Client: What is the target?

Consultant: It is a bacterial polymerase beta nucleotidyltransferase domain-containing protein. The site spans helices, strands and loops, mixing aromatic side chains with charged ones, mostly acidic. Every structure and outcome here is computed, not measured.

Client: Here is the target sequence: MNKTESDKERFDRYKKILLDIIYKELPNCKVYLFGSRARNDHSSGSDIDLAVDIGVRINFDKIYKIKDLIEETTIPLNVDLVDFQTATGAFREEIEKDGILWKN

And the starting design, a 71-residue minibinder: SPEEEETEEIIEFLMRFYEYVKENGGKGVSKEELKEIEELAKELERSELITDEQRNELAQLRKFVRKLLRQ

The two are predicted to dock like this:
Amino acid sequence: MNKTESDKERFDRYKKILLDIIYKELPNCKVYLFGSRARNDHSSGSDIDLAVDIGVRINFDKIYKIKDLIEETTIPLNVDLVDFQTATGAFREEIEKDGILWKN
Amino acid sequence: SPEEEETEEIIEFLMRFYEYVKENGGKGVSKEELKEIEELAKELERSELITDEQRNELAQLRKFVRKLLRQ
């Protein structure tokens, strides 16, 4: 029985959990990792920064339902979820520059 | 409305706080104060009374505050 997880295995497990939640609510969205983890300059406690994109603004109730579901998980990191269509200025540029497309 | 005016006042306070901590790295601000600011911004981010631009600014403030809390 394997009782330990590498950092990569743990992050991959978080990724799967997050994508399962997001795709259940938004089946055909694109999800991008951005921020320090996408730049690979993060610490172990750094946030997981995600941008979701369905080509139009996501309904307000839907985006917050997803955020709430994510907060209910056992992932011990802050997860920031941003609707890409509402991102402007430098924030949008950061996502465009650093974003790594996540796939199931 | 009175609710909208209160919301704008809170946003103005948070944006001045953000400028302050960006300039000085959070000097003179306790971790307890940083946590209170982050929670207030989190609650306000969910308000339907604010614009998308204001919501983005609150999200950026929260990210910065969490960075300070990890130092």
């Amino acid at each position: 029985m394997n009782k330990t997880e590498s950092d990569k295995e743990r992050f991959d497990r978080y990724k799967k959990i997050l994508l399962d939640i997001i795709y259940k609510e938004l089946p055909n969205c694109k999800v991008y990792l951005f921020g320090s983890r996408a730049r690979n300059d993060h610490s172990s406690g750094s946030d997981i920064d995600l941008a979701v994109d369905i080509g139009v603004r996501i309904n307000f109730d839907k985006i917050y339902k997803i955020k709430d579901l994510i907060e209910e998980t056992t992932i011990p990191l802050n997860v920031d979820l941003v609707d890409f269509q509402t991102a402007t200025g430098a924030f949008r540029e950061e996502i465009e520059k650093d974003g790594i497309l996540w796939k199931n | 409305s009175p609710e909208e005016e209160e919301t704008e006042e809170i946003i103005e306070f948070l944006m001045r706080f953000y400028e302050y901590v960006k300039e000085n790295g959070g000097k003179g601000v306790s971790k307890e104060e940083l946590k209170e600011i982050e929670e207030l911004a989190k609650e306000l981010e969910r308000s339907e009374l604010i614009t998308d631009e204001q919501r983005n600014e609150l999200a950026q403030l929260r990210k910065f505050v969490r960075k300070l809390l990890r130092q």

What does Arg70 to Thr do, at the end of the binder's third helix?

Consultant: The mutant is a poorer predicted binder. Arg70 forms a salt bridge with target Asp47, and threonine lacks the charge and reach to replace it. The mutant cannot be placed reliably on the target, so Arg70 stays.

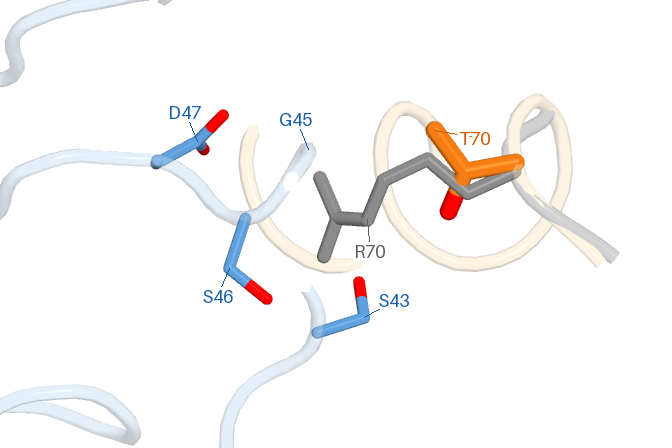
Arg70 to Thr is overlaid on the earlier pose, with the old side chain gray, the new one orange, and target residues including Asp47 blue. The close-ups each come from a single predicted structure, whose polar contacts are dashed; the discussion ignores those that don't recur across predictions.

Client: And Asp52 to Val, in the same helix?

Consultant: The modelled interaction gets weaker. Asp52 pairs with target Arg57 and rests against Thr86. No dependable binding geometry emerges with valine, plausibly because the charge pair is gone.

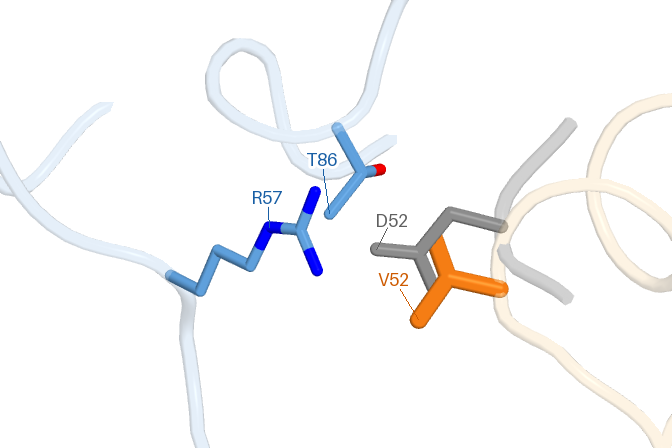
Asp52 to Val is shown with target Arg57 and Thr86.

Client: What about Asn56 to Phe, one turn along?

Consultant: That is expected to reduce affinity sharply. Asn56 hydrogen-bonds to the backbone of target Thr86 and lies against Phe91. The mutant's placement is uncertain, but a phenyl ring cannot make that bond and may be too bulky.

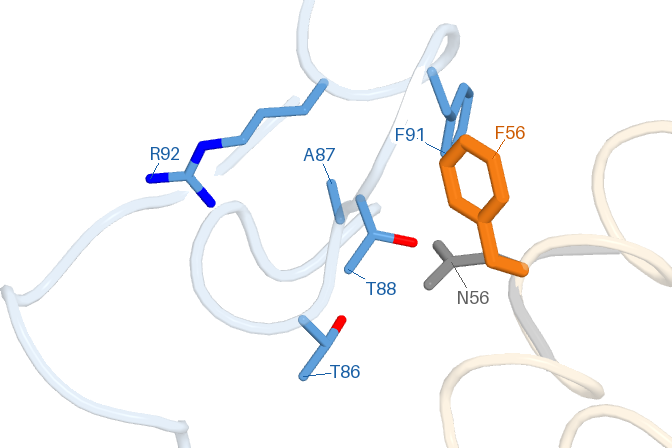
Asn56 to Phe is overlaid on the earlier pose near target Thr86, Thr88 and Phe91.

Client: Next door, Arg55 to Ile?

Consultant: It is a far poorer predicted binder. Arg55 leans on target Phe60, close to the similarly charged Arg57. Isoleucine would remove that repulsion, yet gives no trustworthy pose, so the contacts do not readily explain the loss.

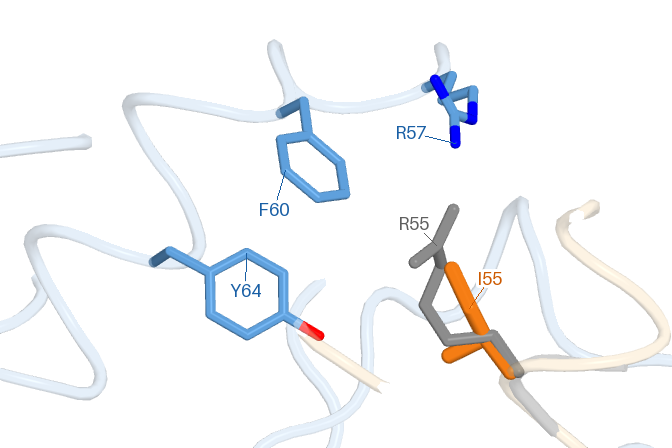
Arg55 to Ile is overlaid on the earlier pose beside target Arg57, Phe60 and Tyr64.

Client: How does Gln60 to Leu fare, midway along helix 3?

Consultant: The modelled interaction gets stronger. Both side chains touch target Phe91, and nonpolar leucine probably suits that ring better than a polar amide does. Leu60 enters the working design, the best so far, on which mutants are built and judged.

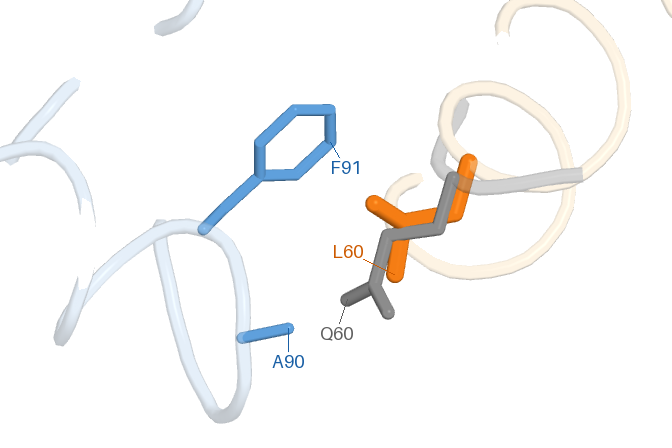
Gln60 to Leu appears beside target Ala90 and Phe91.

Client: In helix 2, Glu45 to Pro?

Consultant: Predicted affinity falls steeply. Glu45 makes a backbone hydrogen bond to target Tyr64 and a salt bridge with Lys67. Proline loses both, only grazes Phe60 and Tyr64, and may distort the helix. Binder Lys63 also leaves target Phe91.

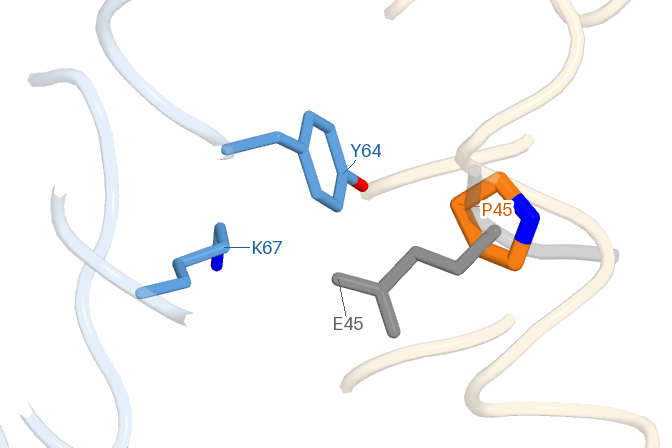
Glu45 to Pro is drawn with target Tyr64 and Lys67.

Client: What if helix 3 takes a charge reversal, Glu53 to Lys?

Consultant: Predicted binding is about the same. Glu53 only brushes target Thr88, and lysine finds no lasting partner. Binder Glu45 and Arg55 gain contacts with target Tyr64 without clear benefit, so Glu53 stays.

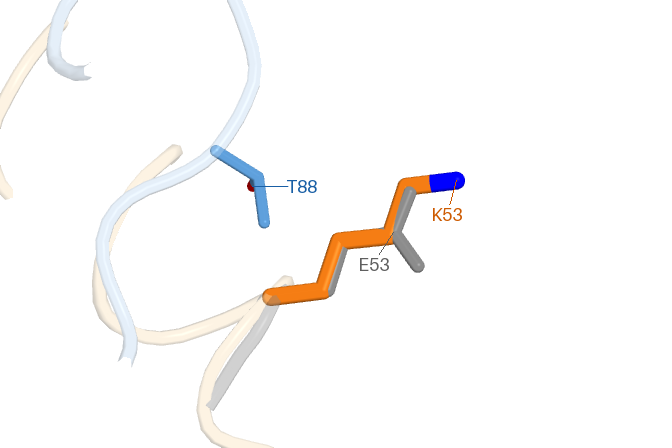
Glu53 to Lys is shown near target Thr88.

Client: And Arg46 to His, in helix 2?

Consultant: The modelled interaction gets much weaker. Arg46 lies against target Tyr64 and pairs with Asp68. The mutant has no reliable placement, but histidine, shorter and mostly neutral, is unlikely to keep that salt bridge.

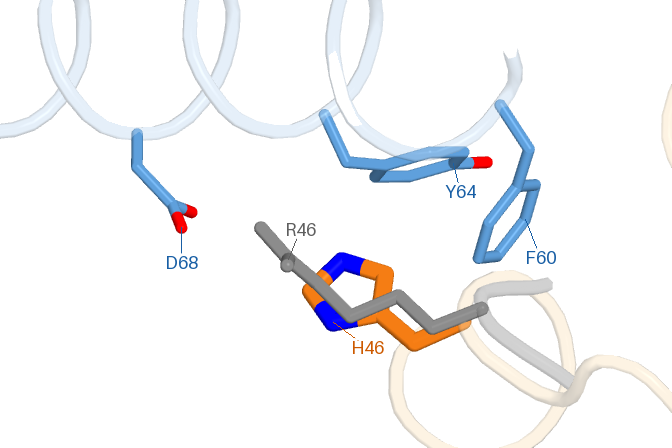
Arg46 to His appears with target Phe60, Tyr64 and Asp68.

Client: Back in helix 3, Lys63 to Leu?

Consultant: This is a poorer predicted binder. In the working design, Lys63 bridges to target Asp49 and Asp80 and touches Phe91. Leucine meets Phe34, Asp80 and Phe91 but cannot balance the acids. The binder also shifts, and among the rearranged contacts its Lys42 loses a salt bridge with target Glu71. Either effect could contribute.

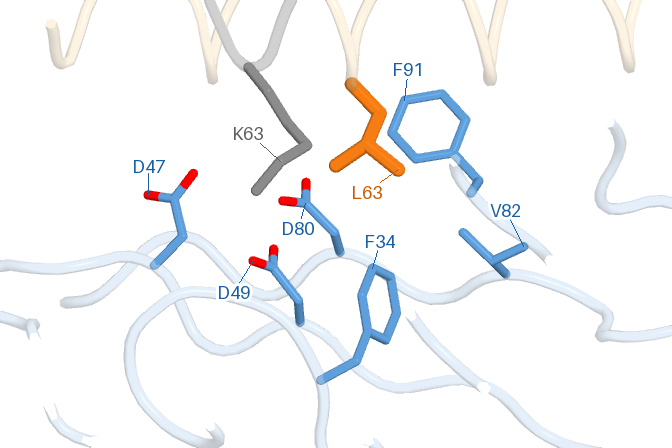
Lys63 to Leu is shown among target Phe34, Asp49, Asp80 and Phe91.

Client: What does Arg70 to His do?

Consultant: It is expected to reduce affinity. The salt bridge with target Asp47 disappears, histidine holds no steady contact, and binder Lys63 slips off target Phe91. As with threonine, the likely cost is losing a long, positive side chain.

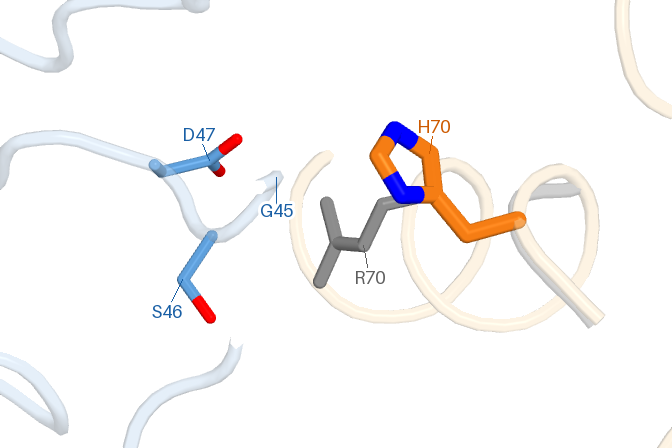
Arg70 to His is drawn beside target Gly45, Ser46 and Asp47.

Client: And Lys63 to Arg?

Consultant: The mutant is a better predicted binder. Arginine stays against target Phe91 and trades salt bridges with Asp49 and Asp80 for one with Glu94. Binder Glu45 and Arg55 also gain contacts with target Tyr64. Set beside leucine, this suggests that positive charge matters and extra reach helps. Arg63 joins the working design.

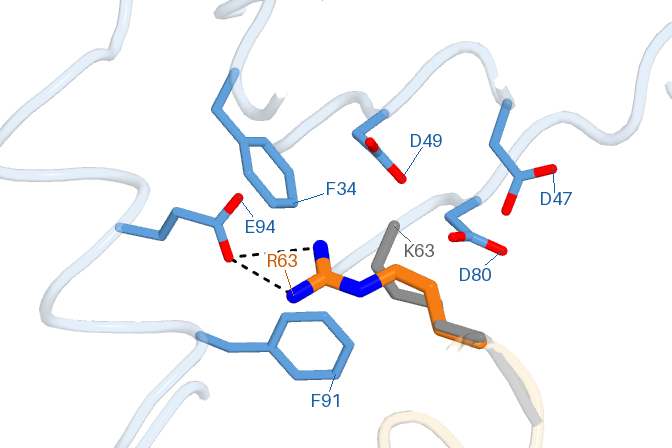
Lys63 to Arg appears among target Asp49, Asp80, Phe91 and Glu94.

Client: With Arg63 present, what about Arg46 to His?

Consultant: Again the modelled interaction is far weaker. Histidine touches target Tyr64 but loses the Asp68 salt bridge, while binder Glu45 and Arg55 lose their new Tyr64 contacts. Touching the ring alone seems insufficient.

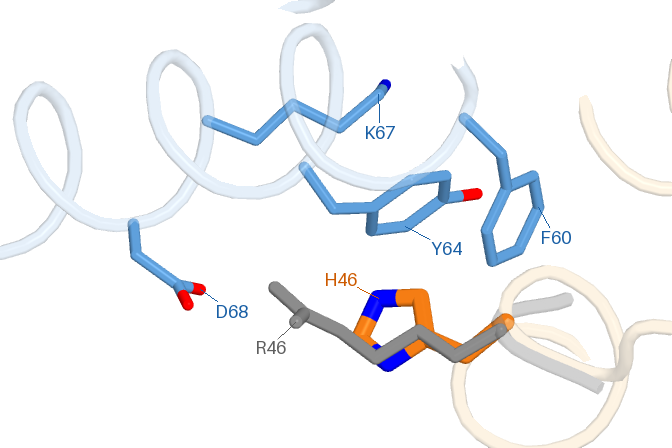
Arg46 to His is shown with target Tyr64, Lys67 and Asp68.

Client: Beside it, Glu45 to Asp?

Consultant: That is expected to enhance affinity. Aspartate keeps both hydrogen bonds to target Tyr64 and now nestles against it, giving up the Lys67 salt bridge. Binder Arg70 gains contact with target Gly45, while binder Arg55 and Arg63 lose their aromatic packing. A closer fit around Tyr64 may outweigh those losses. Asp45 is carried forward.

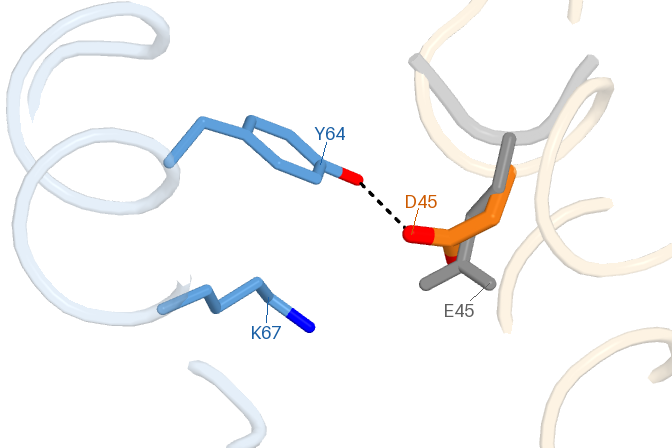
Glu45 to Asp is drawn with target Tyr64 and Lys67.

Client: How about Asn56 to Gln?

Consultant: It makes a poorer predicted binder. Asn56 now hydrogen-bonds to the backbones of target Thr86 and Thr88. Glutamine touches Ala87 and Phe91 but keeps only the Thr88 bond, and contacts gained elsewhere do not compensate. Together with phenylalanine, this suggests the spot fits a short amide.

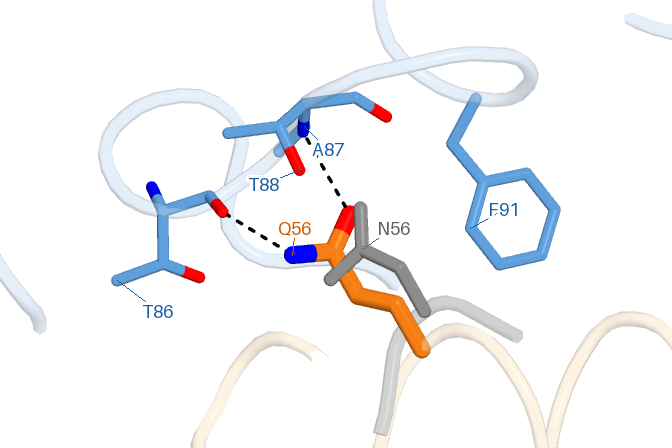
Asn56 to Gln appears beside target Thr86, Ala87, Thr88 and Phe91.

Client: And Glu39 to Lys, in helix 2?

Consultant: Expected affinity is essentially unchanged. Neither side chain engages the target steadily. Binder Arg55 and Asn56 gain hydrogen bonds to target Tyr64 and Thr88 respectively, with no evident payoff. The working design keeps Glu39.

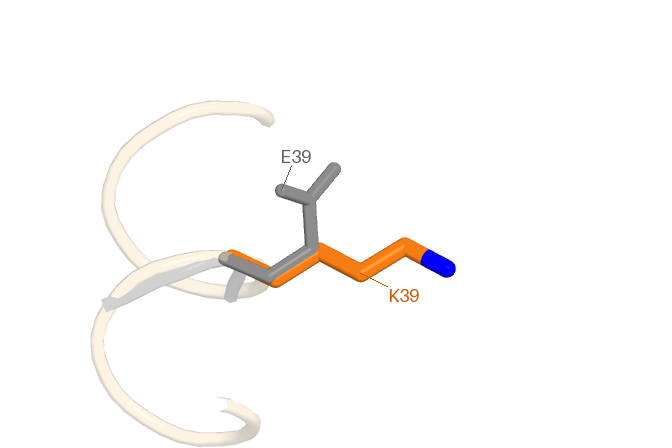
Glu39 to Lys is shown with no target residue near enough to draw.

Client: What happens with Asp52 to Tyr?

Consultant: The modelled interaction weakens. Tyrosine rests against target Arg57 and Thr86 but cannot form aspartate's salt bridge. Both it and valine point to a need for negative charge here.

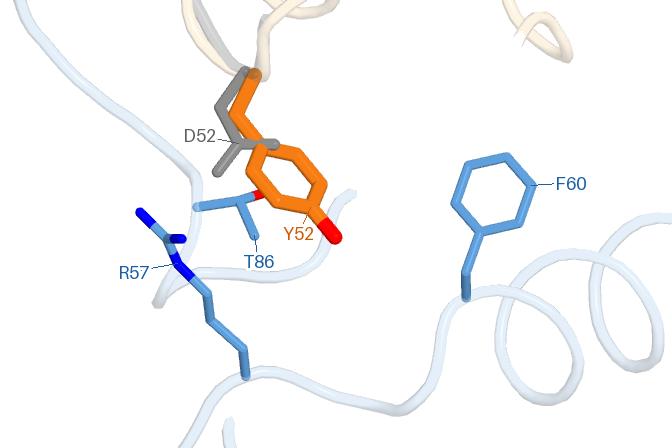
Asp52 to Tyr is drawn with target Arg57, Phe60 and Thr86.

Client: And Ala59 to Phe, in helix 3?

Consultant: This is a better predicted binder. Alanine touches only target Phe91, whereas phenylalanine also reaches Phe34, Asp80 and Val82, apparently filling a largely nonpolar space. Binder Asn56 adds a hydrogen bond to target Thr88, and binder Arg63 a salt bridge with target Asp49. Phe59 is kept.

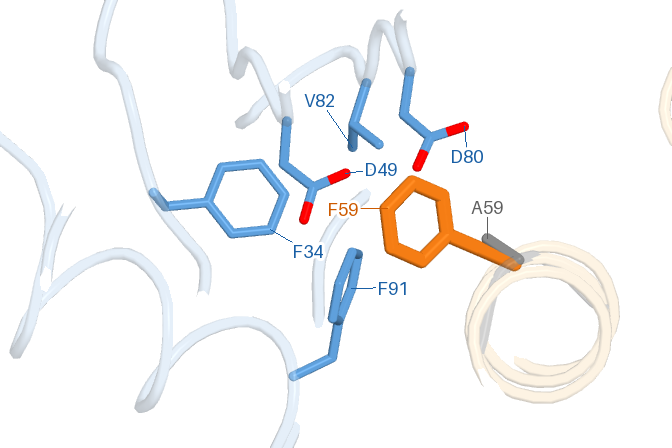
Ala59 to Phe appears among target Phe34, Asp80, Val82 and Phe91.

Client: Which design is best overall?

Consultant: The one combining Glu45 to Asp, Ala59 to Phe, Gln60 to Leu and Lys63 to Arg. It is a far better predicted binder than the start, with a confidently modelled interface.

Its sequence is: SPEEEETEEIIEFLMRFYEYVKENGGKGVSKEELKEIEELAKELDRSELITDEQRNELFLLRRFVRKLLRQ

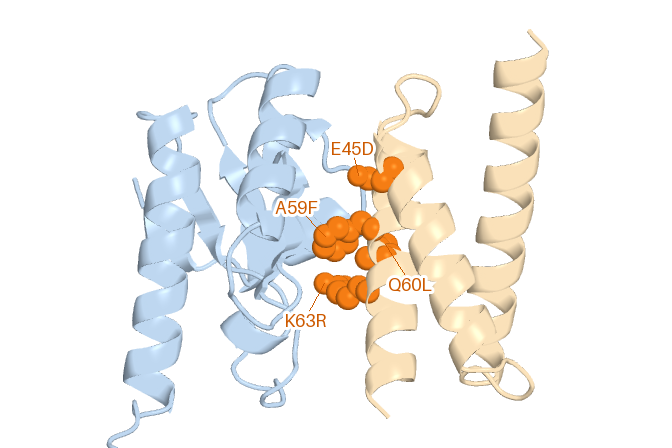
The final complex shows the target in pale blue and the binder in pale orange, with side chains that differ from the start as orange spheres.

Client: So what does this target want from a binder?

Consultant: The predictions favor a nonpolar center with matched charges around it. Binder Phe59 and Leu60 cover target Phe91, with the larger ring extending to Phe34 and Val82. Beside them, position 56 suits asparagine, which bonds to the target's loop backbone. Around target Tyr64, a short acid at 45 and an arginine at 46, paired with target Asp68, fare best.

They also favor an acid at 52 facing target Arg57, arginine at 63 for target Asp49 and Glu94, and arginine at 70 for target Asp47. Binder Lys42 and Arg66 add salt bridges, and Glu48 touches target Phe60, though no mutant tests those three.

The changes to avoid are neutral replacements at 46, 52, 63 and 70, larger side chains at 56, proline at 45 and isoleucine at 55. Charge reversals at 39 and 53, which scarcely meet the target, make little predicted difference.